The target is a bacterial relaxase.

Target sequence: MKTHTTNYKNTFIEVAEDSPVLQSEIPPLKRNRTLANIQYEMIAANPYKYSSDDVMFECFAIKNDISEVERSEARKEFFSKGQACFRSSALGKRYGFGIHHDAEGKVALYPVESTEYERFANDESVAHVKAMRTKRG

Starting binder sequence: DEEEEILEEILDFFEDLIQMYFPDDDDQLFAMFDRFLEQEAQANGEQQGGQNANQRHFTEEQRERLRAIFEEIIDDFREEMRRQ

The predicted pose of the binder on its target:
């Protein structure tokens, strides 16, 4: 069984090319908890604690009601197939957050308006990719 | 405008569904669509206190509109993933 990963290392995911957002927004709580809600809550309070894989599996586990006993096996199955990485997240597509992956693959959020975002965006020692285009009309 | 807020939540849920599962073929796409409509009907019923007996039978026209939006979102996602 091939094991896949969503992890980047030493990489800054910039906001989407077509995002009009100049100020970040905390993803609003709606009737249903969104992936952006879970991702923001996990990462903002715990910078560099979790890898991208950790966050993506937590989202899956919450949405599918995976019990603690089932998580180990469910995680192996989840990563037996390719999964979407943080380029697909609304955090970078619509809410104005850059997402830094450190050398160990742990993630932190940086508002697009912050000086830290600007430093990462101009840091040539870090790989740079952009979030997927939002394309919402 | 309550209908516009519901539509925006539906679009968010479509994107979440695609992000989480990324369908490989059209059969998976239709299964995701059907599952989504079931989940939305349940969520609406629970949020209204469960006293509304006529909760959430989408009309065929509403289903067709939602299906078209769902297909557009997934096509966009497939294109973006293949560009990089």
């Amino acid at each position: 069984m091939k094991t896949h990963t969503t992890n980047y290392k030493n990489t800054f995911i910039e906001v989407a090319e077509d995002s009009p957002v100049l100020q970040s927004e905390i993803p609003p709580l709606k009737r249903n908890r969104t992936l952006a809600n879970i991702q923001y809550e996990m990462i903002a309070a715990n910078p560099y604690k979790y890898s991208s894989d950790d966050v993506m599996f937590e989202c899956f586990a919450i949405k599918n009601d995976i019990s603690e006993v089932e998580r180990s096996e469910a995680r192996k199955e989840f990563f037996s197939k390719g999964q979407a990485c943080f380029r697909s997240s609304a955090l970078g597509k619509r809410y104005g957050f850059g997402i830094h992956h450190d050398a160990e693959g742990k993630v932190a959020l940086y508002p697009v308006e912050s000086t830290e975002y600007e430093r990462f965006a101009n840091d040539e020692s870090v790989a740079h990719v952009k979030a997927m285009r939002t394309k919402r009309g | 405008d309550e209908e516009e807020e519901i539509l925006e939540e539906i679009l968010d849920f479509f994107e979440d569904l695609i992000q989480m599962y990324f369908p490989d073929d059209d059969d998976q796409l239709f299964a995701m669509f059907d599952r989504f409509l079931e989940q939305e009907a349940q969520a609406n019923g629970e949020q209204q206190g469960g006293q509304n007996a006529n909760q959430r039978h989408f009309t065929e026209e509403q289903r067709e509109r939602l299906r078209a939006i769902f297909e557009e979102i997934i096509d966009d996602f497939r294109e973006e993933m293949r560009r990089q």

All structures and effects on binding described here are predicted by computation, and none has been measured in a laboratory.

## Mutant 1: Y21→K, D76→S, E79→L

The starting design is the first baseline. Its Y21 rests against target F60 and hydrogen-bonds to target N64, its D76 forms a salt bridge with target K135, and its E79 has no regular partner. With Y21→K, D76→S and E79→L, predicted binding is far weaker.

The binder can no longer be placed reliably on the target. Losing an aromatic contact and a charge pair together is a plausible cause, though the mutations cannot be judged separately.

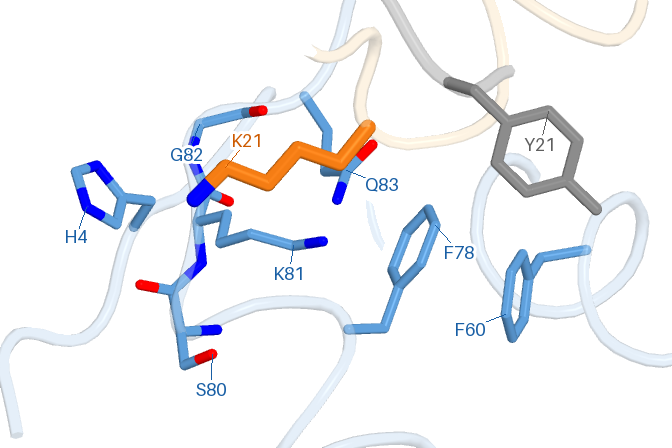
Y21→K overlaid on the baseline pose near target F60, F78 and K81, with the old side chain gray, the new one orange and target residues blue. Throughout, dashed lines are the polar contacts of just the one model drawn; the text follows the consensus of the predictions, so the two can differ.

## Mutant 2: D16→L, Y21→L

D16→L and Y21→L put two leucines on binder helix 1. D16 touches target L35 and hydrogen-bonds to its backbone, while Y21 meets target F60 and N64. The pair is expected to reduce affinity sharply and is not kept.

No dependable binding arrangement emerges. Leucine can make neither hydrogen bond, which suggests that hydrophobic bulk alone does not satisfy this patch.

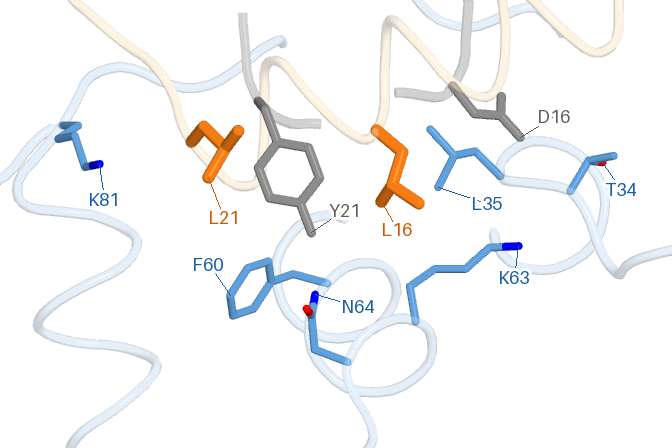
D16→L and Y21→L beside target T34, L35, F60 and N64.

## Mutant 3: E9→I, E80→N

E9→I and E80→N each remove a negative charge. Binder E9 lies against target K30 and R31, holding the latter by a salt bridge and a backbone hydrogen bond. Binder E80 contacts target M132 and pairs with target R133. The result is a predicted loss, and the baseline stands.

I9 only leans on target R31, and N80 only on target M132. Binder F22 gains contact with target Q83, but the backbone of binder L11 loses its hydrogen bond to target R136. The shorter reach of asparagine may contribute.

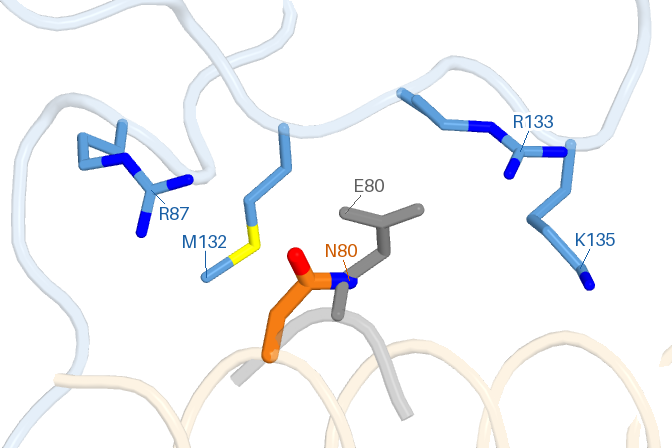
E80→N near target M132 and R133.

## Mutant 4: Q19→N, E80→K

Q19→N shortens a helix 1 side chain that touches target L35 and hydrogen-bonds to target S88. E80→K reverses the charge paired with target R133. The modelled interface deteriorates severely, so neither is retained.

The placement is too uncertain to read contacts from. Asparagine may fall short of its partners, or lysine may fit poorly beside target M132 and R133.

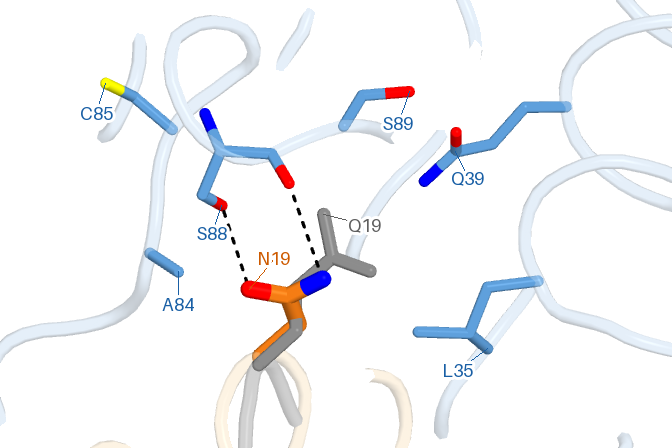
Q19→N among target L35, Q39 and S88.

## Mutant 5: E9→R, E80→K

E9→R and E80→K turn the acidic partners of target R31 and R133 into bases. Together they are predicted to diminish binding greatly, and the baseline is unchanged.

Again the complex has no trustworthy geometry. Two simultaneous charge reversals may be too much for a surface rich in arginine and lysine, but the cost of each is unknown.

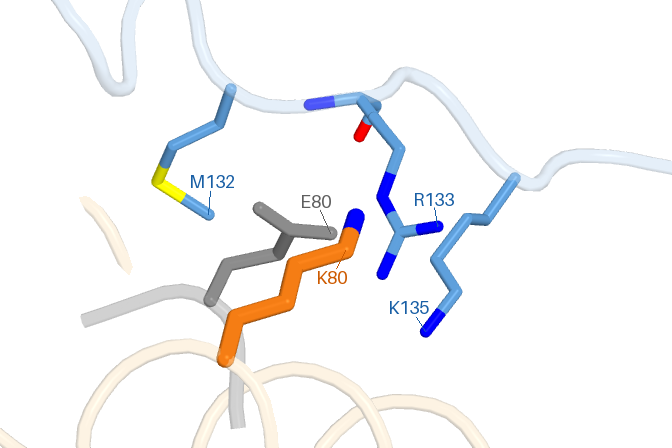
E80→K overlaid on the baseline pose beside target M132, R133 and K135.

## Mutant 6: Q19→W

Q19→W puts a large aromatic ring where glutamine contacts target L35 and S88. Predicted binding is about the same, and the baseline keeps glutamine.

W19 gives up the hydrogen bond to target S88 and lies against target L35, C59, F60 and F78, while binder M81 gains contact with target A84. The added hydrophobic contact probably offsets the lost polar one.

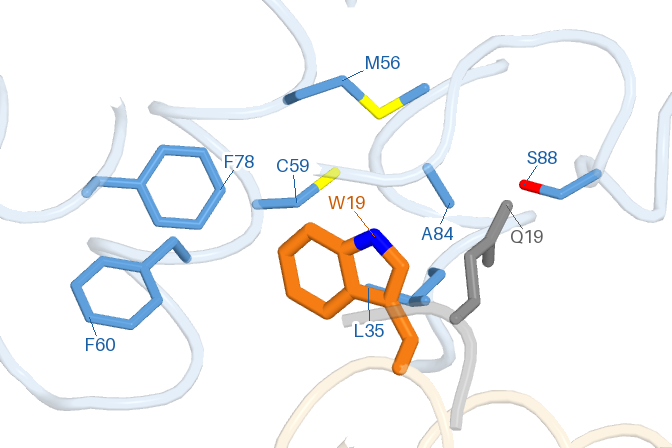
Q19→W among target L35, C59, F60 and F78.

## Mutant 7: G45→A, E80→Q

G45→A changes a helix 2 residue with no consistent target contact, and E80→Q neutralizes the glutamate lying against target M132 and R133. The combination is expected to enhance affinity and becomes the baseline.

Q80 keeps both neighbors and trades the salt bridge for a hydrogen bond to the backbone of target R133. Binder F22 now meets target Q83 and A84, binder Q19 moves its hydrogen bond from target S88 to Q39, and binder L11 loses its backbone bond to target R136. Glutamine's length may suit the site, and alanine, still without a partner, may steady its helix. Either could account for the gain.

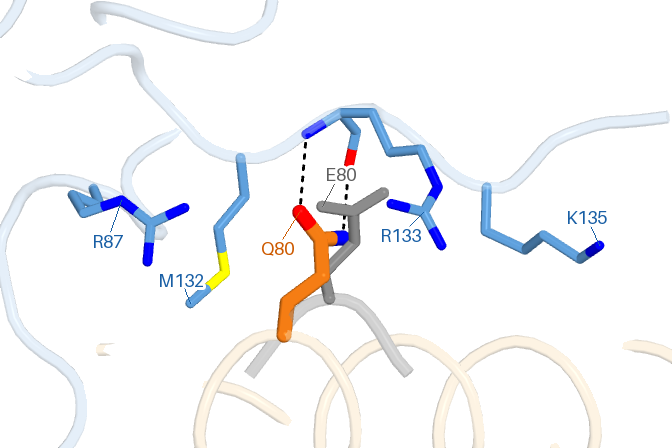
E80→Q beside target M132 and R133.

## Mutant 8: N44→V, I73→M

N44→V replaces a helix 2 residue that has no regular partner, and I73→M replaces one on helix 3 that just grazes target K135. The modelled interface improves, and both are carried forward.

V44 only brushes target R31, and M73 makes no lasting contact, so their own contacts do not explain the result. A new hydrogen bond from binder Q47 to target R31 suggests an indirect effect on how the helices sit.

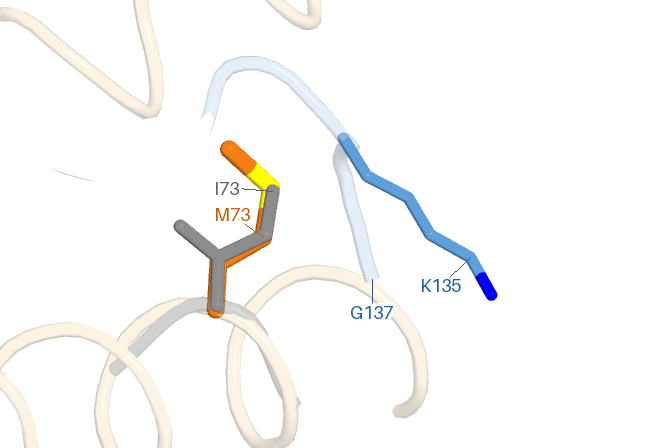
I73→M near target K135 and G137.

## Mutant 9: P23→N

Binder P23, in the loop after helix 1, rests against target K81. P23→N brings a predicted gain and joins the baseline.

N23 hydrogen-bonds to the backbone of target G82. As the only mutation, it can take the credit. Asparagine offers hydrogen-bond donors that proline lacks, and its freer backbone may also help the two loops meet.

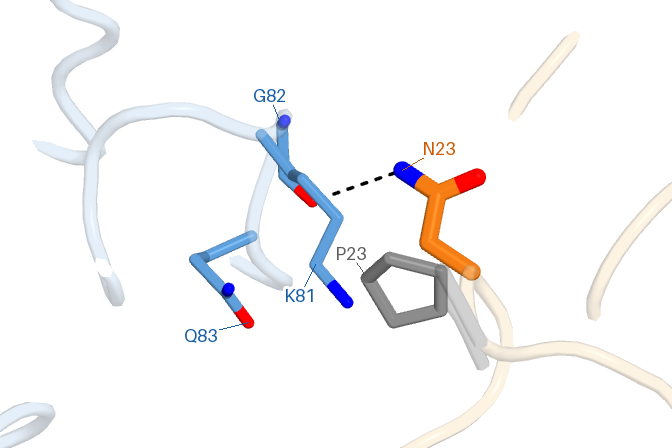
P23→N beside target K81, G82 and Q83.

## Mutant 10: E15→R, D16→R, F22→W

Binder E15 forms salt bridges with target K93, R94 and R136, D16 holds the backbone of target L35, and F22 lies over target Q83 and A84. E15→R, D16→R and F22→W produce a large predicted loss and are discarded.

The model finds no reliable way to seat this binder. Repulsion between the new arginines and the target's basic cluster is a likely cause, although the larger loop ring could also matter.

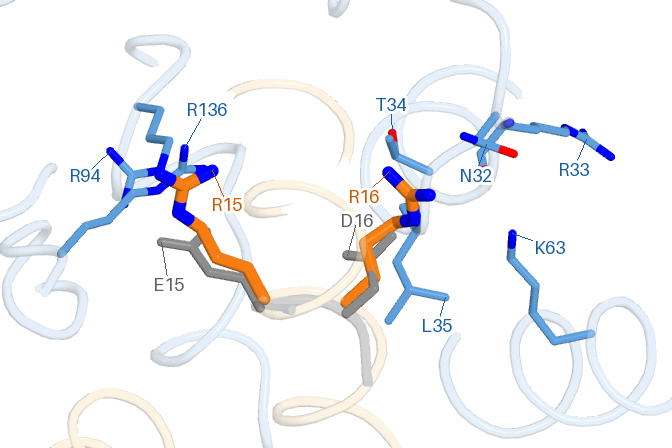
E15→R and D16→R overlaid on the baseline pose near target L35, K63, R94 and R136.

## Mutant 11: E9→D, E72→R

E9→D shortens an acid that engages target K30, R31 and N32, and E72→R reverses a charge next to target G137. Expected affinity is essentially unchanged, and neither is adopted.

D9 contacts only target K30, forming a salt bridge, and R72 scarcely reaches target G137. The hydrogen bonds of binder E9 disappear with no net cost, suggesting that they contribute less than their appearance implies.

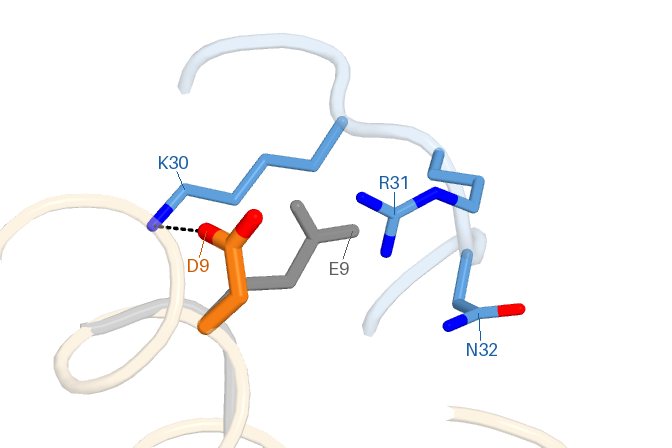
E9→D beside target K30, R31 and N32.

## Mutant 12: E9→D, L11→Y, F77→Y

E9→D, facing the target's K30–N32 loop, now comes with L11→Y and F77→Y. Binder L11 touches target R136, and F77 sits against target S88 and M132. Predicted binding is weaker, so the baseline holds.

D9 pairs with target K30 and R31, Y77 adds a hydrogen bond to target S88, and binder D12 gains a bridge to target R94. However, Y11 loses touch with the target, and binder E15 loses its bridge to target K93 and its close fit against R136. Since E9→D appeared tolerable before, one or both tyrosines are the likelier cause.

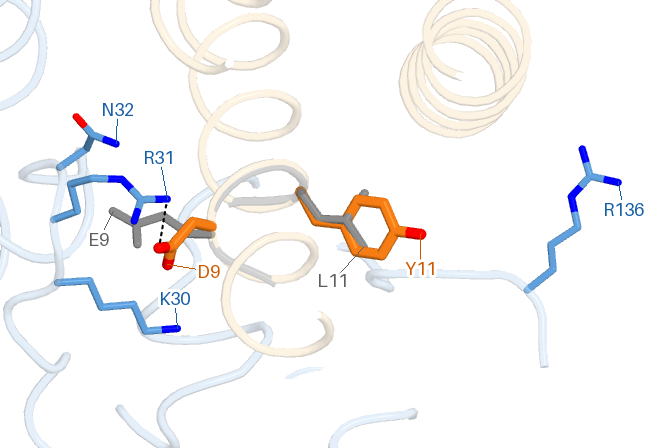
E9→D and L11→Y near target K30, R31 and R136.

## Mutant 13: F22→P, Q47→E

F22→P removes the ring covering target Q83 and A84, while Q47→E adds charge to a residue hydrogen-bonded to target R31. The modelled interface is about as good as before, and the baseline stays.

P22 retains only target Q83, and E47 forms a salt bridge with target R31. Among other shifts, binder D12 gains a bridge to target R94 and binder D24 loses one to target K81. These exchanges appear to cancel.

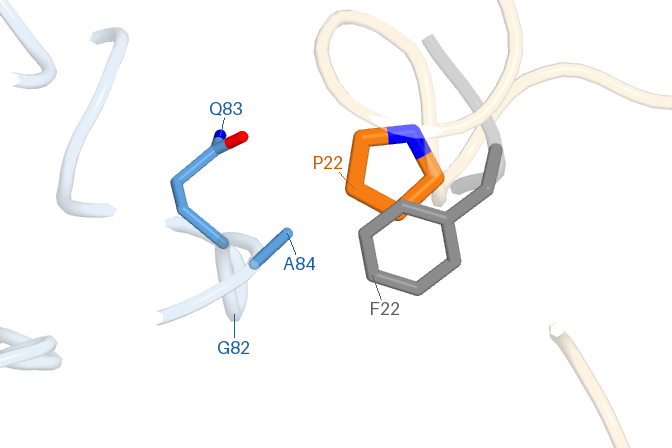
F22→P beside target G82, Q83 and A84.

## Mutant 14: D12→Q, D16→Y, Q47→W

Binder D12 pairs with target K30 and R136, D16 hydrogen-bonds to the backbone of target L35, and Q47 to target R31. D12→Q, D16→Y and Q47→W are expected to reduce affinity greatly and are dropped.

Q12 only skims target K30 and T34, Y16 touches target L35 and K63 without the hydrogen bond, and W47 has no stable partner. Binder L11 and E15 also loosen against target R136. Every mutant replacing D16 has fared very poorly, which points to its backbone bond, though none changes it alone.

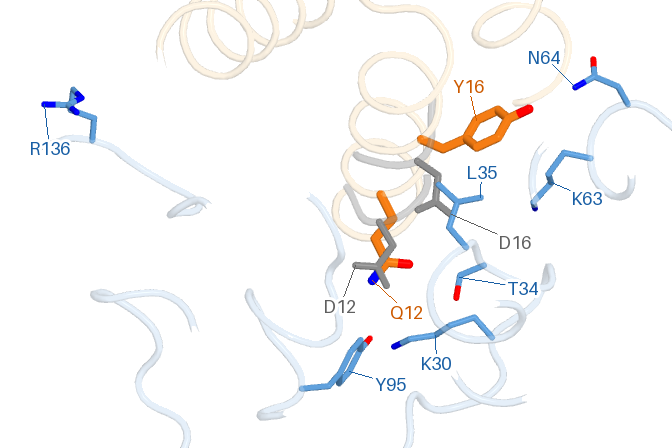
D12→Q and D16→Y near target K30, T34, L35, K63 and R136.

## Mutant 15: E15→D

E15→D shortens the acid that bridges to target K93, R94 and R136. Predicted binding hardly moves, and glutamate remains in the baseline.

D15 no longer reaches target K93 but still pairs with target R94 and R136. Negative charge seems to matter more here than exact length.

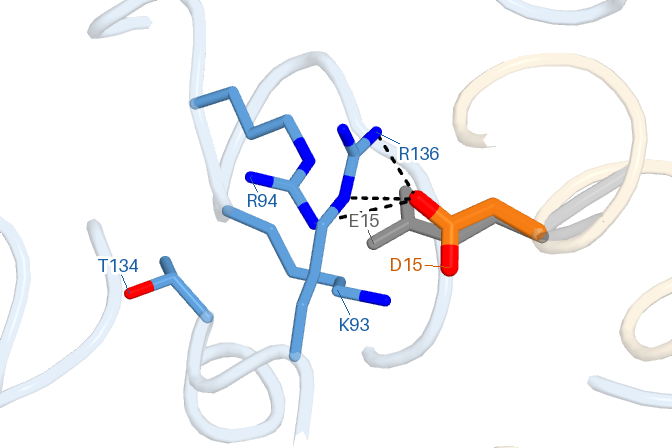
E15→D among target K93, R94 and R136.

## Mutant 16: Q80→R

Binder Q80 lies against target M132 and R133 and hydrogen-bonds to the latter's backbone. Q80→R yields neither a clear predicted gain nor a loss, and is not taken up.

R80 bonds to the backbones of target R133 and K135, perhaps compensating for the nearby like charge and the lost contact with target M132. A positive charge is therefore tolerable here, so charge at this position alone is unlikely to explain the E80→K mutants.

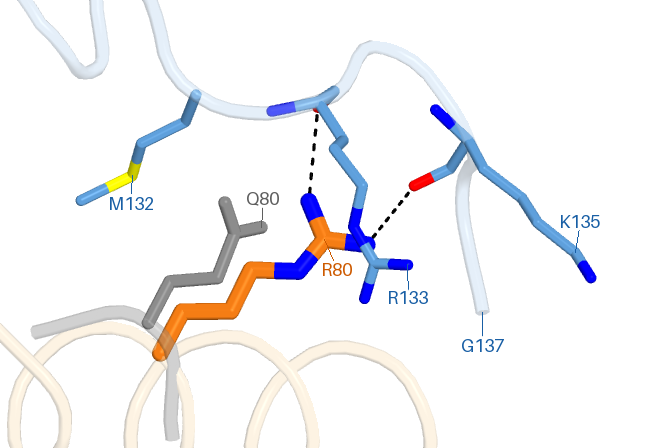
Q80→R near target M132, R133 and K135.

## Mutant 17: E9→G, I69→R, E72→N

E9→G removes the side chain engaging target K30, R31 and N32. I69→R and E72→N alter helix 3 beside target G137, which E72 contacts and I69 only grazes. The set is predicted to boost binding and becomes the baseline.

G9 has no persistent partner. R69 hydrogen-bonds to the backbone of target R136 and, like N72, touches target G137. Target R136 also gains a hydrogen bond with the backbone of binder E8 and a contact with binder M73, while binder A43 meets target R31. A closer hold on the target's C-terminal end plausibly outweighs what E9 supplied, but no single mutation can be credited.

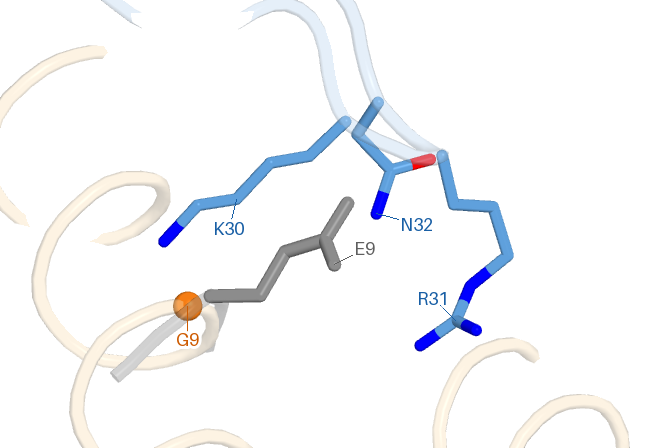
E9→G beside target K30, R31 and N32.

## Mutant 18: D26→S, A43→E

D26→S and A43→E both lie on helix 2, where D26 has no regular target contact and A43 sits against target R31. The modelled interface deteriorates, and neither is kept.

E43 forms a salt bridge with target R31, but binder E40 loses its hydrogen bond to target N32, and S26 remains unengaged. Another acid may crowd E40, or serine may affect the helix itself. An added salt bridge does not guarantee a predicted gain.

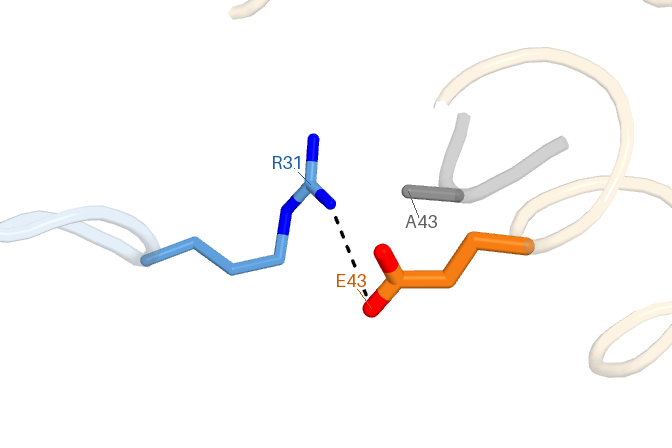
A43→E beside target R31.

## The final design

The best design is mutant 17, whose predicted binding is far stronger than that of the start. It carries E9→G, P23→N, N44→V, G45→A, I69→R, E72→N, I73→M and E80→Q.

Final sequence: DEEEEILEGILDFFEDLIQMYFNDDDDQLFAMFDRFLEQEAQAVAEQQGGQNANQRHFTEEQRERLRARFENMIDDFREQMRRQ

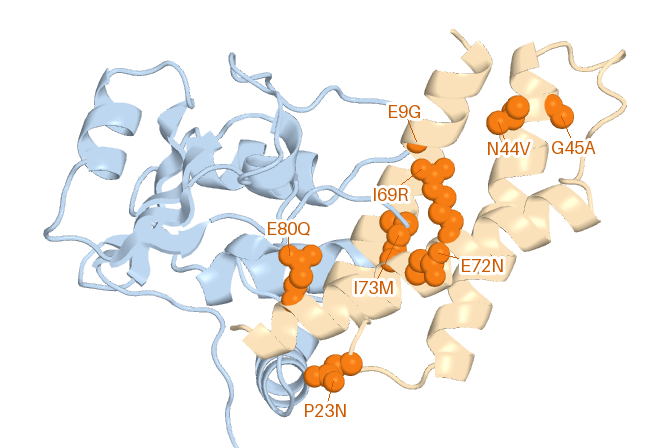
The final complex, with the target pale blue, the binder pale orange and the side chains that differ from the start as orange spheres.

## What this target wants

The predictions favor an acidic face on binder helix 1: E8 and D12 pair with target R136, and position 15, glutamate or aspartate, with target R94 and R136. Beside them, binder D16 holds the backbone of target L35, while M20 and Y21 cover target F60. Position 19 accepts glutamine or tryptophan. In the following loop, asparagine at 23 is the one individually isolated improvement.

On helix 3, the models favor F77 against target S88 and M132, with long hydrogen-bond donors reaching the backbone of the target's tail: arginine at 69, and glutamine or arginine at 80. Target R31 is served by binder E40, A43 and Q47, with no need for an acid at position 9.

The predictions argue against replacing D16 or Y21, turning several interface acids into bases at once, and introducing tyrosines at 11 and 77 or glutamate at 43. These cautions all come from combined mutations, so the share of each position remains uncertain.